Researcher: The target is a HAD family hydrolase from Hymenobacter, possibly just one domain of it, and the binder is a nanobody.

Target sequence: MTGSFGSRWPVAGALALLRRLKPDYIIGVVTNNRTAEQEEKLAFLGMSGLVDALITSESVGVLKPDPAIYQVALEQLRAAPAETVMVGDNWLADVVGALAVGIRPVWLNRHGAARPLAQVPELGSLEPLDQVCGVITGRQG

Starting nanobody: EVQLVESGGGVVQPGGSLRLSCVASRITVSSTYMAWYRQTPGNQRDWLATIAIDGSTFYADSVKGRFTVSRDNAKNTVYLQMNSLRPEDTALYYCRDVLDDYWGQGTLVTVSS

Predicted complex (target, then binder):
Amino acid sequence: MTGSFGSRWPVAGALALLRRLKPDYIIGVVTNNRTAEQEEKLAFLGMSGLVDALITSESVGVLKPDPAIYQVALEQLRAAPAETVMVGDNWLADVVGALAVGIRPVWLNRHGAARPLAQVPELGSLEPLDQVCGVITGRQG
Amino acid sequence: EVQLVESGGGVVQPGGSLRLSCVASRITVSSTYMAWYRQTPGNQRDWLATIAIDGSTFYADSVKGRFTVSRDNAKNTVYLQMNSLRPEDTALYYCRDVLDDYWGQGTLVTVSS
């Protein structure tokens, strides 16, 4: 199972989540930020060893939600779209973009915005860890 | 229960055409993102095409210009029109309701001379 996270990672609970998912998941970060800037953030937060691939708009030459950035991410992670979940906080770039290329989305709605499509799984935060993992993996409790 | 039933697979020569159908029950194909995938033995399922709620369509580079996804809302059916078929298009083809995460059982397409 492969997970991917939006450009506004990490937030509170992100490190614990990645550590919990890492044994069973290949983890990619897909961001509209520059590569060096994102690498510095991951290193500062202790996450560099938990991320299997960093895919940036700078390295690919296109931004989310352009389908090409997701396809590059899947290729680098050697991941099937069918077994991939995209977690992100930007509705258009992370949720709609993932749907357009056949990737299941999870919306991180930290600010309580109205959910445009009720069928999209939603998280208010990345805590508590067990509930968050249930939503990301499709196991609901 | 939700069911997605693919049909229209078969054997075709290179350069030929096929149209696959995905008939849905207990979901409305125009109220979700419907997508087509394919799988060859020993490999993962690859995404091919998506039709969004608003009717917008998206294609993987490998099939763009040759495959067309469409739907007929009255028949609650999604189609994949496959033209200029090649031996590498031989695969088991699946439709999926991406929002609700339902899959069909697949229909086999064989492209050989």

Where is the site?

Modeller: It spans helical target residues, including Pro67, Val96, Leu99 and Ala100, and loop residues such as Gly102, Leu117 and Gln119. Numbering runs sequentially along each chain, without an antibody scheme. Every structure and outcome here is a model prediction, not an experimental result.

Researcher: Each variant puts swaps into the current lead, initially the starting nanobody. Do tyrosine 33 to serine and phenylalanine 58 to leucine together hurt or help binding?

Modeller: They are predicted to hurt badly. Tyr33 in CDR1 rests on target Leu99, and Phe58 in CDR2 on target Ala100. With both rings gone, the variant has no reliable pose. Lost nonpolar surface is a plausible cause, but the swaps can't be judged separately.

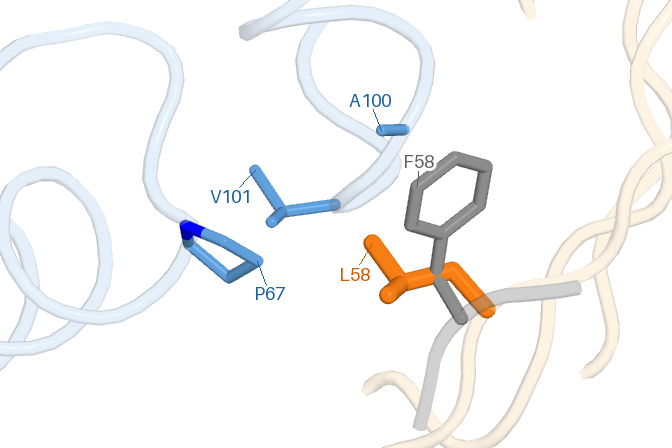
Phenylalanine 58 to leucine near target Pro67, Ala100 and Val101, with the old side chain gray, the new one orange and target residues blue. These views use one predicted model apiece and draw its polar contacts as dashes; the text goes by what most predictions agree on, which may be fewer bonds.

Researcher: Does tyrosine 33 to proline improve binding, or is it a liability?

Modeller: A serious liability, by prediction, and again the pose is uncertain. Proline removes the ring that meets target Leu99 and constrains the backbone; either could matter.

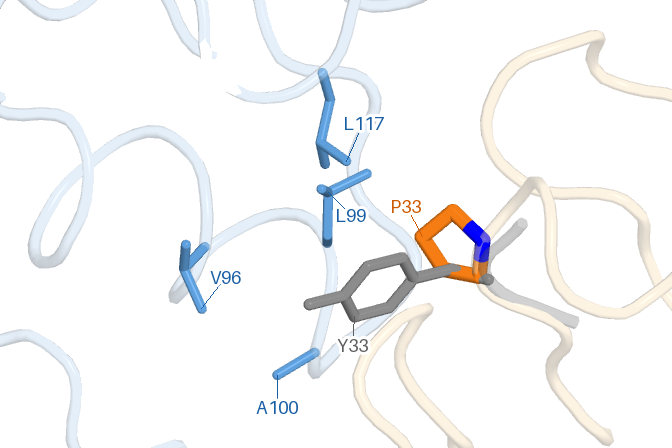
Tyrosine 33 to proline near target Val96, Leu99 and Ala100.

Researcher: What would you expect threonine 50 to asparagine to do to binding?

Modeller: Probably weaken it greatly. Thr50 in CDR2 sits against target Ala100 and hydrogen-bonds to its backbone. The variant can't be placed reliably, but I infer that asparagine, though polar, lacks the shape to do both jobs.

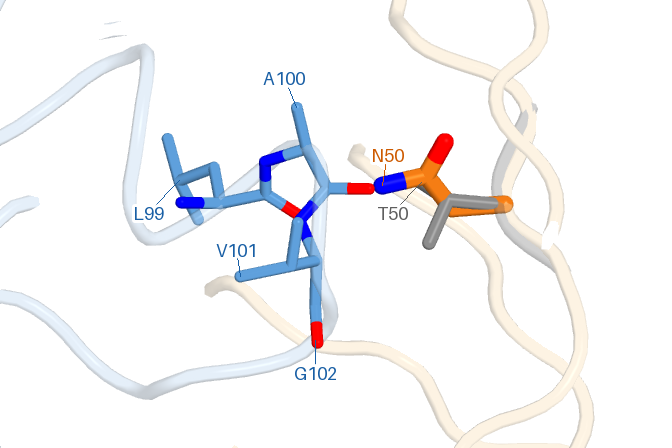
Threonine 50 to asparagine, overlaid on the earlier design's pose, near target Ala100 and Val101.

Researcher: Evaluate isoleucine 53 to lysine with valine 98 to serine: better binder, worse or equivalent?

Modeller: A worse binder in the model. Ile53 in CDR2 touches target Leu117, while Val98 in CDR3 touches target Leu99 and Gly102. Both swaps replace nonpolar side chains with polar ones, but with no dependable pose, I can't apportion the loss.

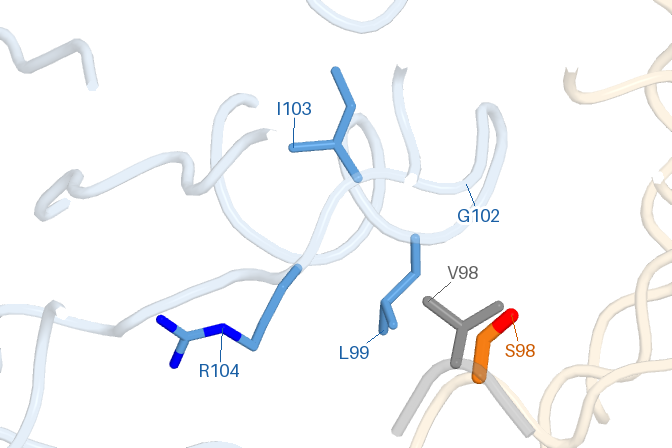
Valine 98 to serine near target Leu99 and Gly102.

Researcher: Tell me plainly whether valine 98 to asparagine helps or harms.

Modeller: It helps predicted binding greatly, and becomes the current lead. Asn98 keeps the contact with target Gly102 and hydrogen-bonds to the backbone of target Leu99, which valine's side chain cannot do. The framework contacts shift too. Binder Trp47 leaves target Pro81 for Pro67 and Ala100, bonding to the latter's backbone, while binder Tyr37 loses its bond and contact with Gly102. The gain may reflect both the amide and this reseating.

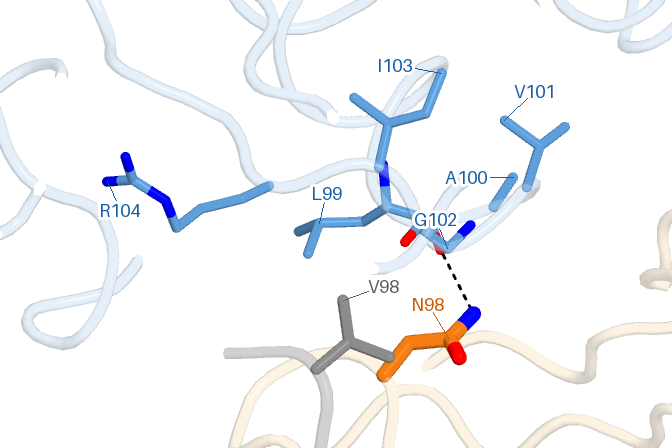
Valine 98 to asparagine near target Leu99 and Gly102.

Researcher: Is binding better after threonine 28 to isoleucine and alanine 52 to leucine?

Modeller: No, it's predicted to be far worse. Position 28 in CDR1 makes no lasting contact either way. In CDR2, Leu52 reaches target Ala100, which Ala52 doesn't. Crowding is conceivable, but the contacts don't explain the loss.

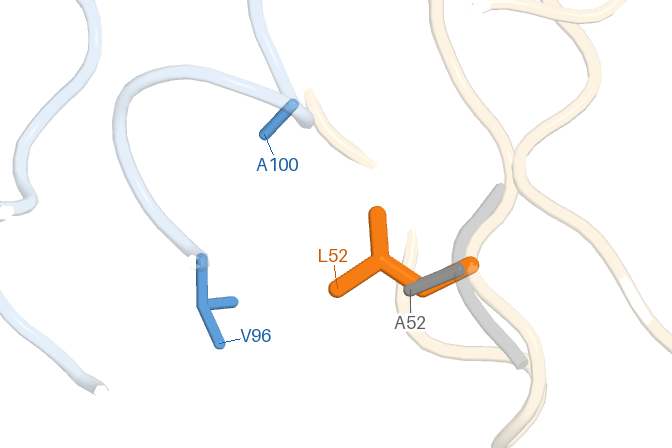
Alanine 52 to leucine near target Val96 and Ala100.

Researcher: Do phenylalanine 58 to tryptophan and aspartate 100 to asparagine hurt or help?

Modeller: They help in the prediction, and both join the current lead. Phe58 covers target Pro67 and Ala100; tryptophan extends to Pro65 and Val96 as well. Binder position 100 in CDR3 only grazes target Gln119 before and after. The broader ring is the likelier contributor, though this pair doesn't isolate it.

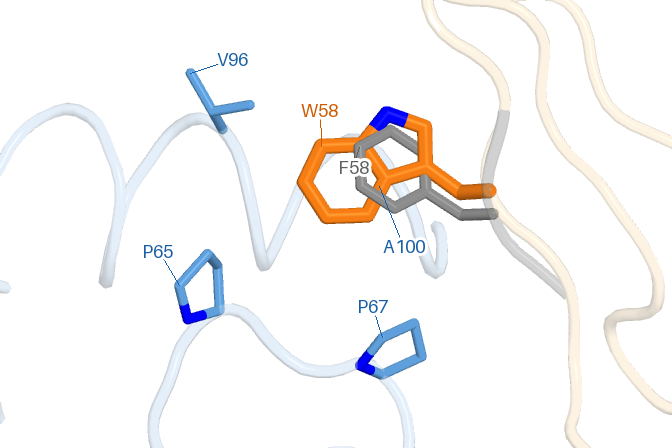
Phenylalanine 58 to tryptophan near target Pro65, Pro67, Val96 and Ala100.

Researcher: Is arginine 96 to lysine an improvement or a liability?

Modeller: A major predicted liability. Arg96 in CDR3 lies against target Ala82 and hydrogen-bonds to the backbone of Gly102. Lysine merely brushes Gly102, and a new contact between binder Tyr33 and target Val96 doesn't compensate. The charge is unchanged, so arginine's reach and bonding geometry seem to matter.

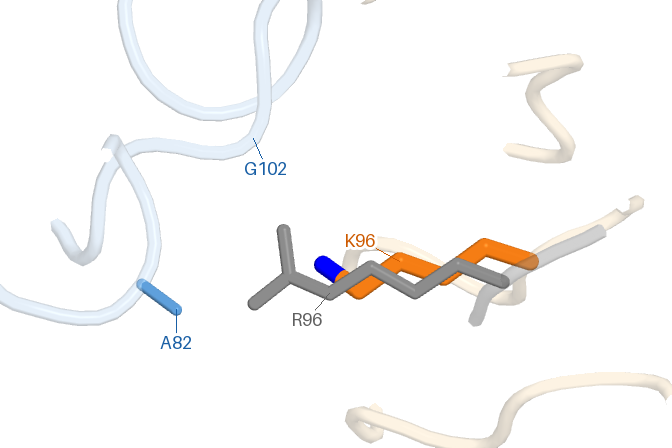
Arginine 96 to lysine near target Ala82 and Gly102.

Researcher: What do you expect from tyrosine 33 to phenylalanine?

Modeller: Probably stronger binding, making this the current lead. Phe33 keeps the contact with target Leu99 and also settles against Val96 and Ala100. Without the hydroxyl, the ring presumably suits this nonpolar patch better.

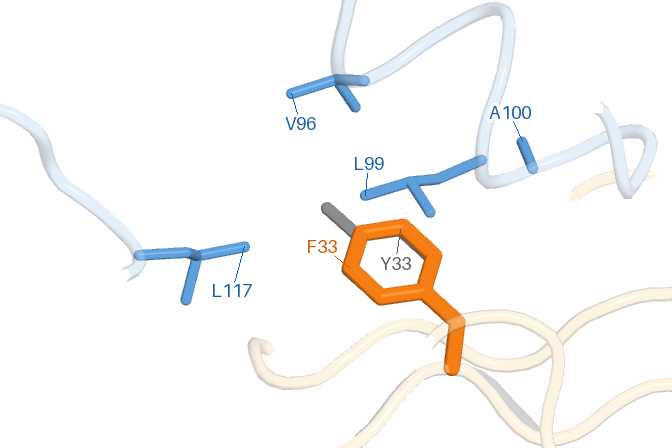
Tyrosine 33 to phenylalanine near target Val96, Leu99 and Ala100.

Researcher: How do you rate phenylalanine 33 to tyrosine with leucine 99 to phenylalanine?

Modeller: A worse binder, as computed. Tyr33 keeps target Leu99 and Ala100 but loses Val96. In CDR3, binder Phe99 retains leucine's contacts with target Leu99 and Gln119 and adds Val120. The restored hydroxyl could account for the drop, so the effect of Phe99 stays unclear.

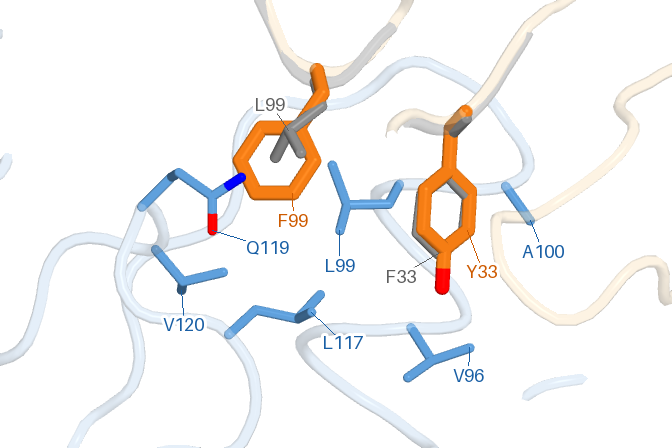
Phenylalanine 33 to tyrosine and leucine 99 to phenylalanine near target Val96, Leu99, Gln119 and Val120.

Researcher: Does tryptophan 58 to methionine help or harm?

Modeller: It harms modelled binding severely. Methionine holds target Pro67 and Ala100 but gives up Pro65 and Val96, and binder Phe33 loses Ala100. A flexible nonpolar chain apparently can't replace the broad ring.

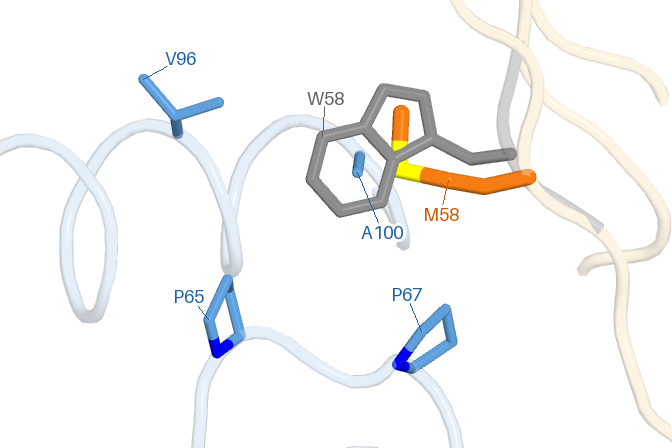
Tryptophan 58 to methionine near target Pro65, Pro67, Val96 and Ala100.

Researcher: Is binding better after arginine 96 to histidine, or not?

Modeller: Not better; it's predicted to be much worse. The bond to the backbone of target Gly102 disappears, and histidine makes no stable contact. As with lysine, a shorter side chain seems unable to stand in for arginine.

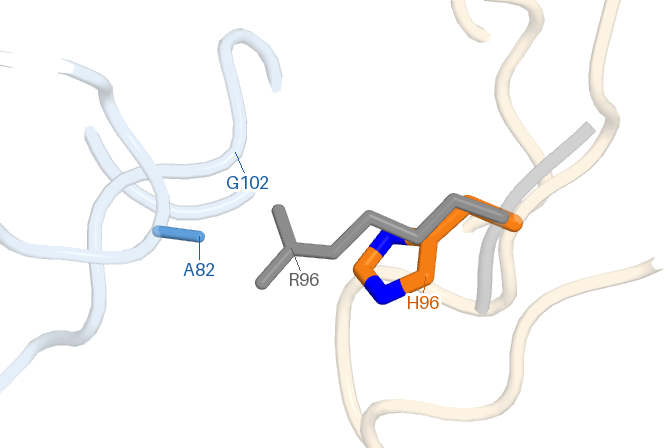
Arginine 96 to histidine near target Ala82 and Gly102.

Researcher: Say whether tryptophan 58 to isoleucine hurts or helps.

Modeller: It hurts heavily in the model. Of tryptophan's contacts, isoleucine keeps only target Pro67, and binder Phe33 again loses target Ala100. This suggests that Trp58 both covers the patch and helps seat Phe33.

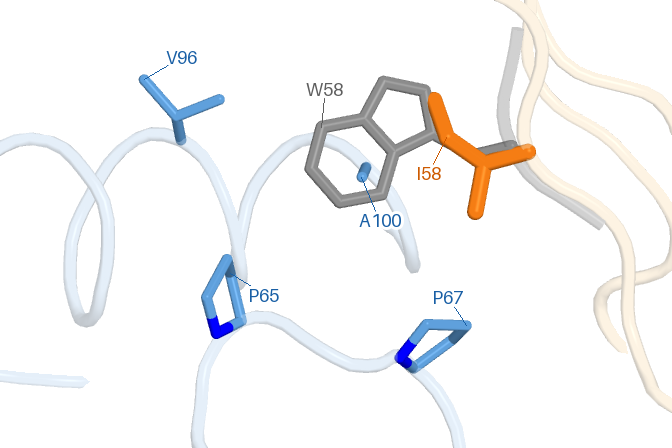
Tryptophan 58 to isoleucine near target Pro65, Pro67, Val96 and Ala100.

Researcher: Do serine 31 to leucine and tryptophan 58 to phenylalanine improve binding, or are they a liability?

Modeller: A predicted liability. In this lead, position 31 in CDR1 has no persistent contact with either side chain. Phe58 falls short of target Pro65 and Val96, and binder Phe33 loses target Ala100. The smaller ring is the likelier cause, though it isn't isolated.

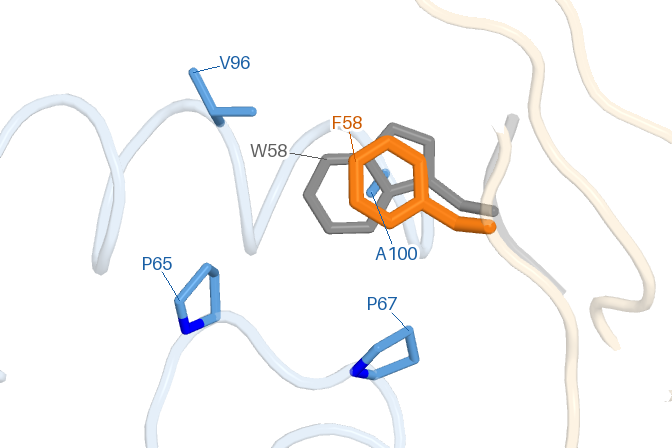
Tryptophan 58 to phenylalanine near target Pro65, Pro67, Val96 and Ala100.

Researcher: What should alanine 52 to leucine with asparagine 98 to leucine do to binding?

Modeller: Probably weaken it sharply, and no trustworthy pose emerges. Leucine can't make Asn98's side-chain bond to the backbone of target Leu99. But Leu52, replacing an alanine without a regular contact, also appears in an earlier poor variant, so either swap could be responsible.

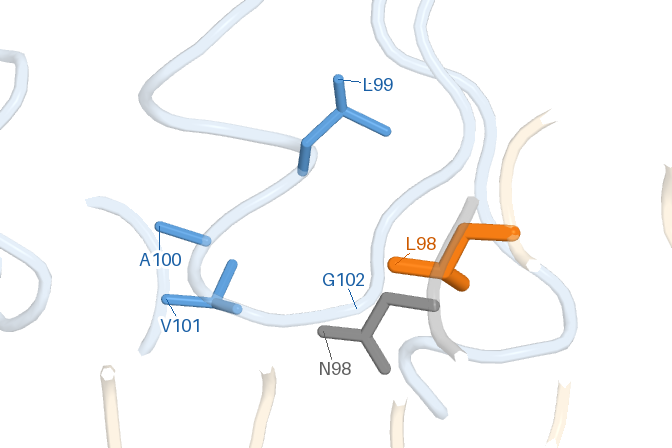
Asparagine 98 to leucine near target Leu99 and Gly102.

Researcher: Evaluate phenylalanine 33 to isoleucine: better, worse or equivalent?

Modeller: A far worse binder, by prediction. Ile33 keeps target Leu99 but loses Val96 and Ala100. Binder Trp58 also loses target Pro65, and Asn98 loses Gly102. Binder Leu99 gains target Leu117, and binder Asn100 bonds to Gln119, without making up the difference. A flat ring seems to support the surrounding contacts better than a branched chain.

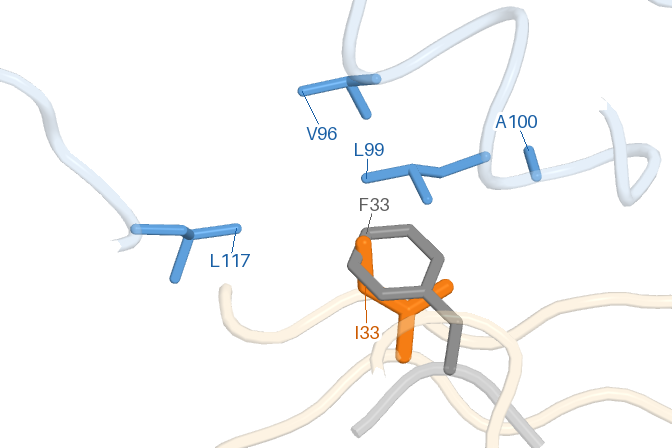
Phenylalanine 33 to isoleucine near target Val96, Leu99 and Ala100.

Researcher: Do threonine 57 to leucine and tryptophan 58 to phenylalanine help or harm?

Modeller: They harm predicted binding. Position 57 in CDR2 doesn't consistently engage the target either way. Phe58 again gives up target Pro65 and Val96, although binder Leu99 picks up target Leu117. That fits the pattern for smaller residues at 58, though Leu57 may contribute.

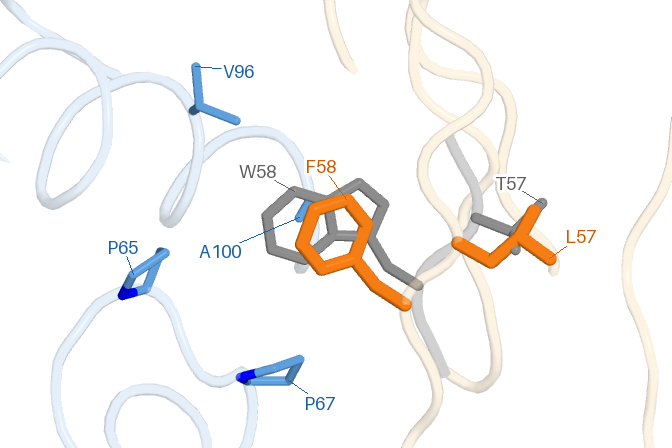
Threonine 57 to leucine and tryptophan 58 to phenylalanine, with target Pro65, Pro67, Val96 and Ala100.

Researcher: Which design is best overall?

Modeller: The current lead, carrying tyrosine 33 to phenylalanine, phenylalanine 58 to tryptophan, valine 98 to asparagine and aspartate 100 to asparagine. It is predicted to bind far better than the starting nanobody, and its interface is modelled with confidence.

Final nanobody: EVQLVESGGGVVQPGGSLRLSCVASRITVSSTFMAWYRQTPGNQRDWLATIAIDGSTWYADSVKGRFTVSRDNAKNTVYLQMNSLRPEDTALYYCRDNLNDYWGQGTLVTVSS

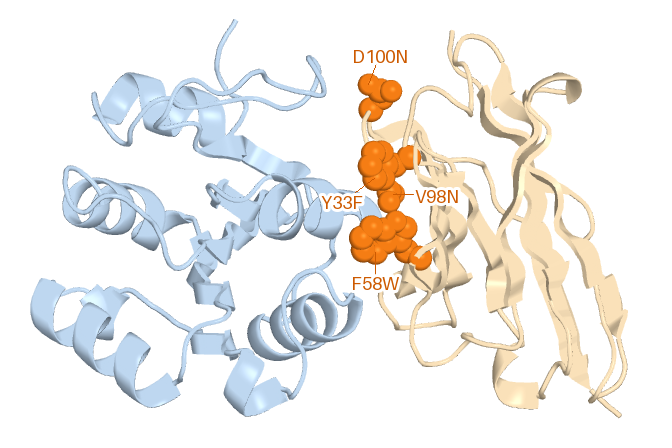
The whole final complex, with the target pale blue, the binder pale orange and side chains that differ from the start as orange spheres.

Researcher: So what does this target want from a binder?

Modeller: The predictions favor aromatic cover for the nonpolar patch formed by target Pro65, Pro67, Val96, Leu99 and Ala100: phenylalanine at binder position 33 and tryptophan at 58. They also favor precise hydrogen bonds to the target's backbone, from binder Thr50 to Ala100, Arg96 to Gly102 and Asn98 to Leu99. Framework Gln44 and Trp47 add backbone bonds but are never varied. Binder Ile53 and Leu99 supply nonpolar contacts, though neither is changed alone, nor is binder position 100.

The predictions argue against non-aromatic residues at 33, anything smaller than tryptophan at 58, asparagine at 50, and lysine or histidine at 96. Leucine at 52 is suspect, though seen only in pairs. An added contact does not by itself mean better predicted binding, particularly when the central rings or backbone bonds lose their hold.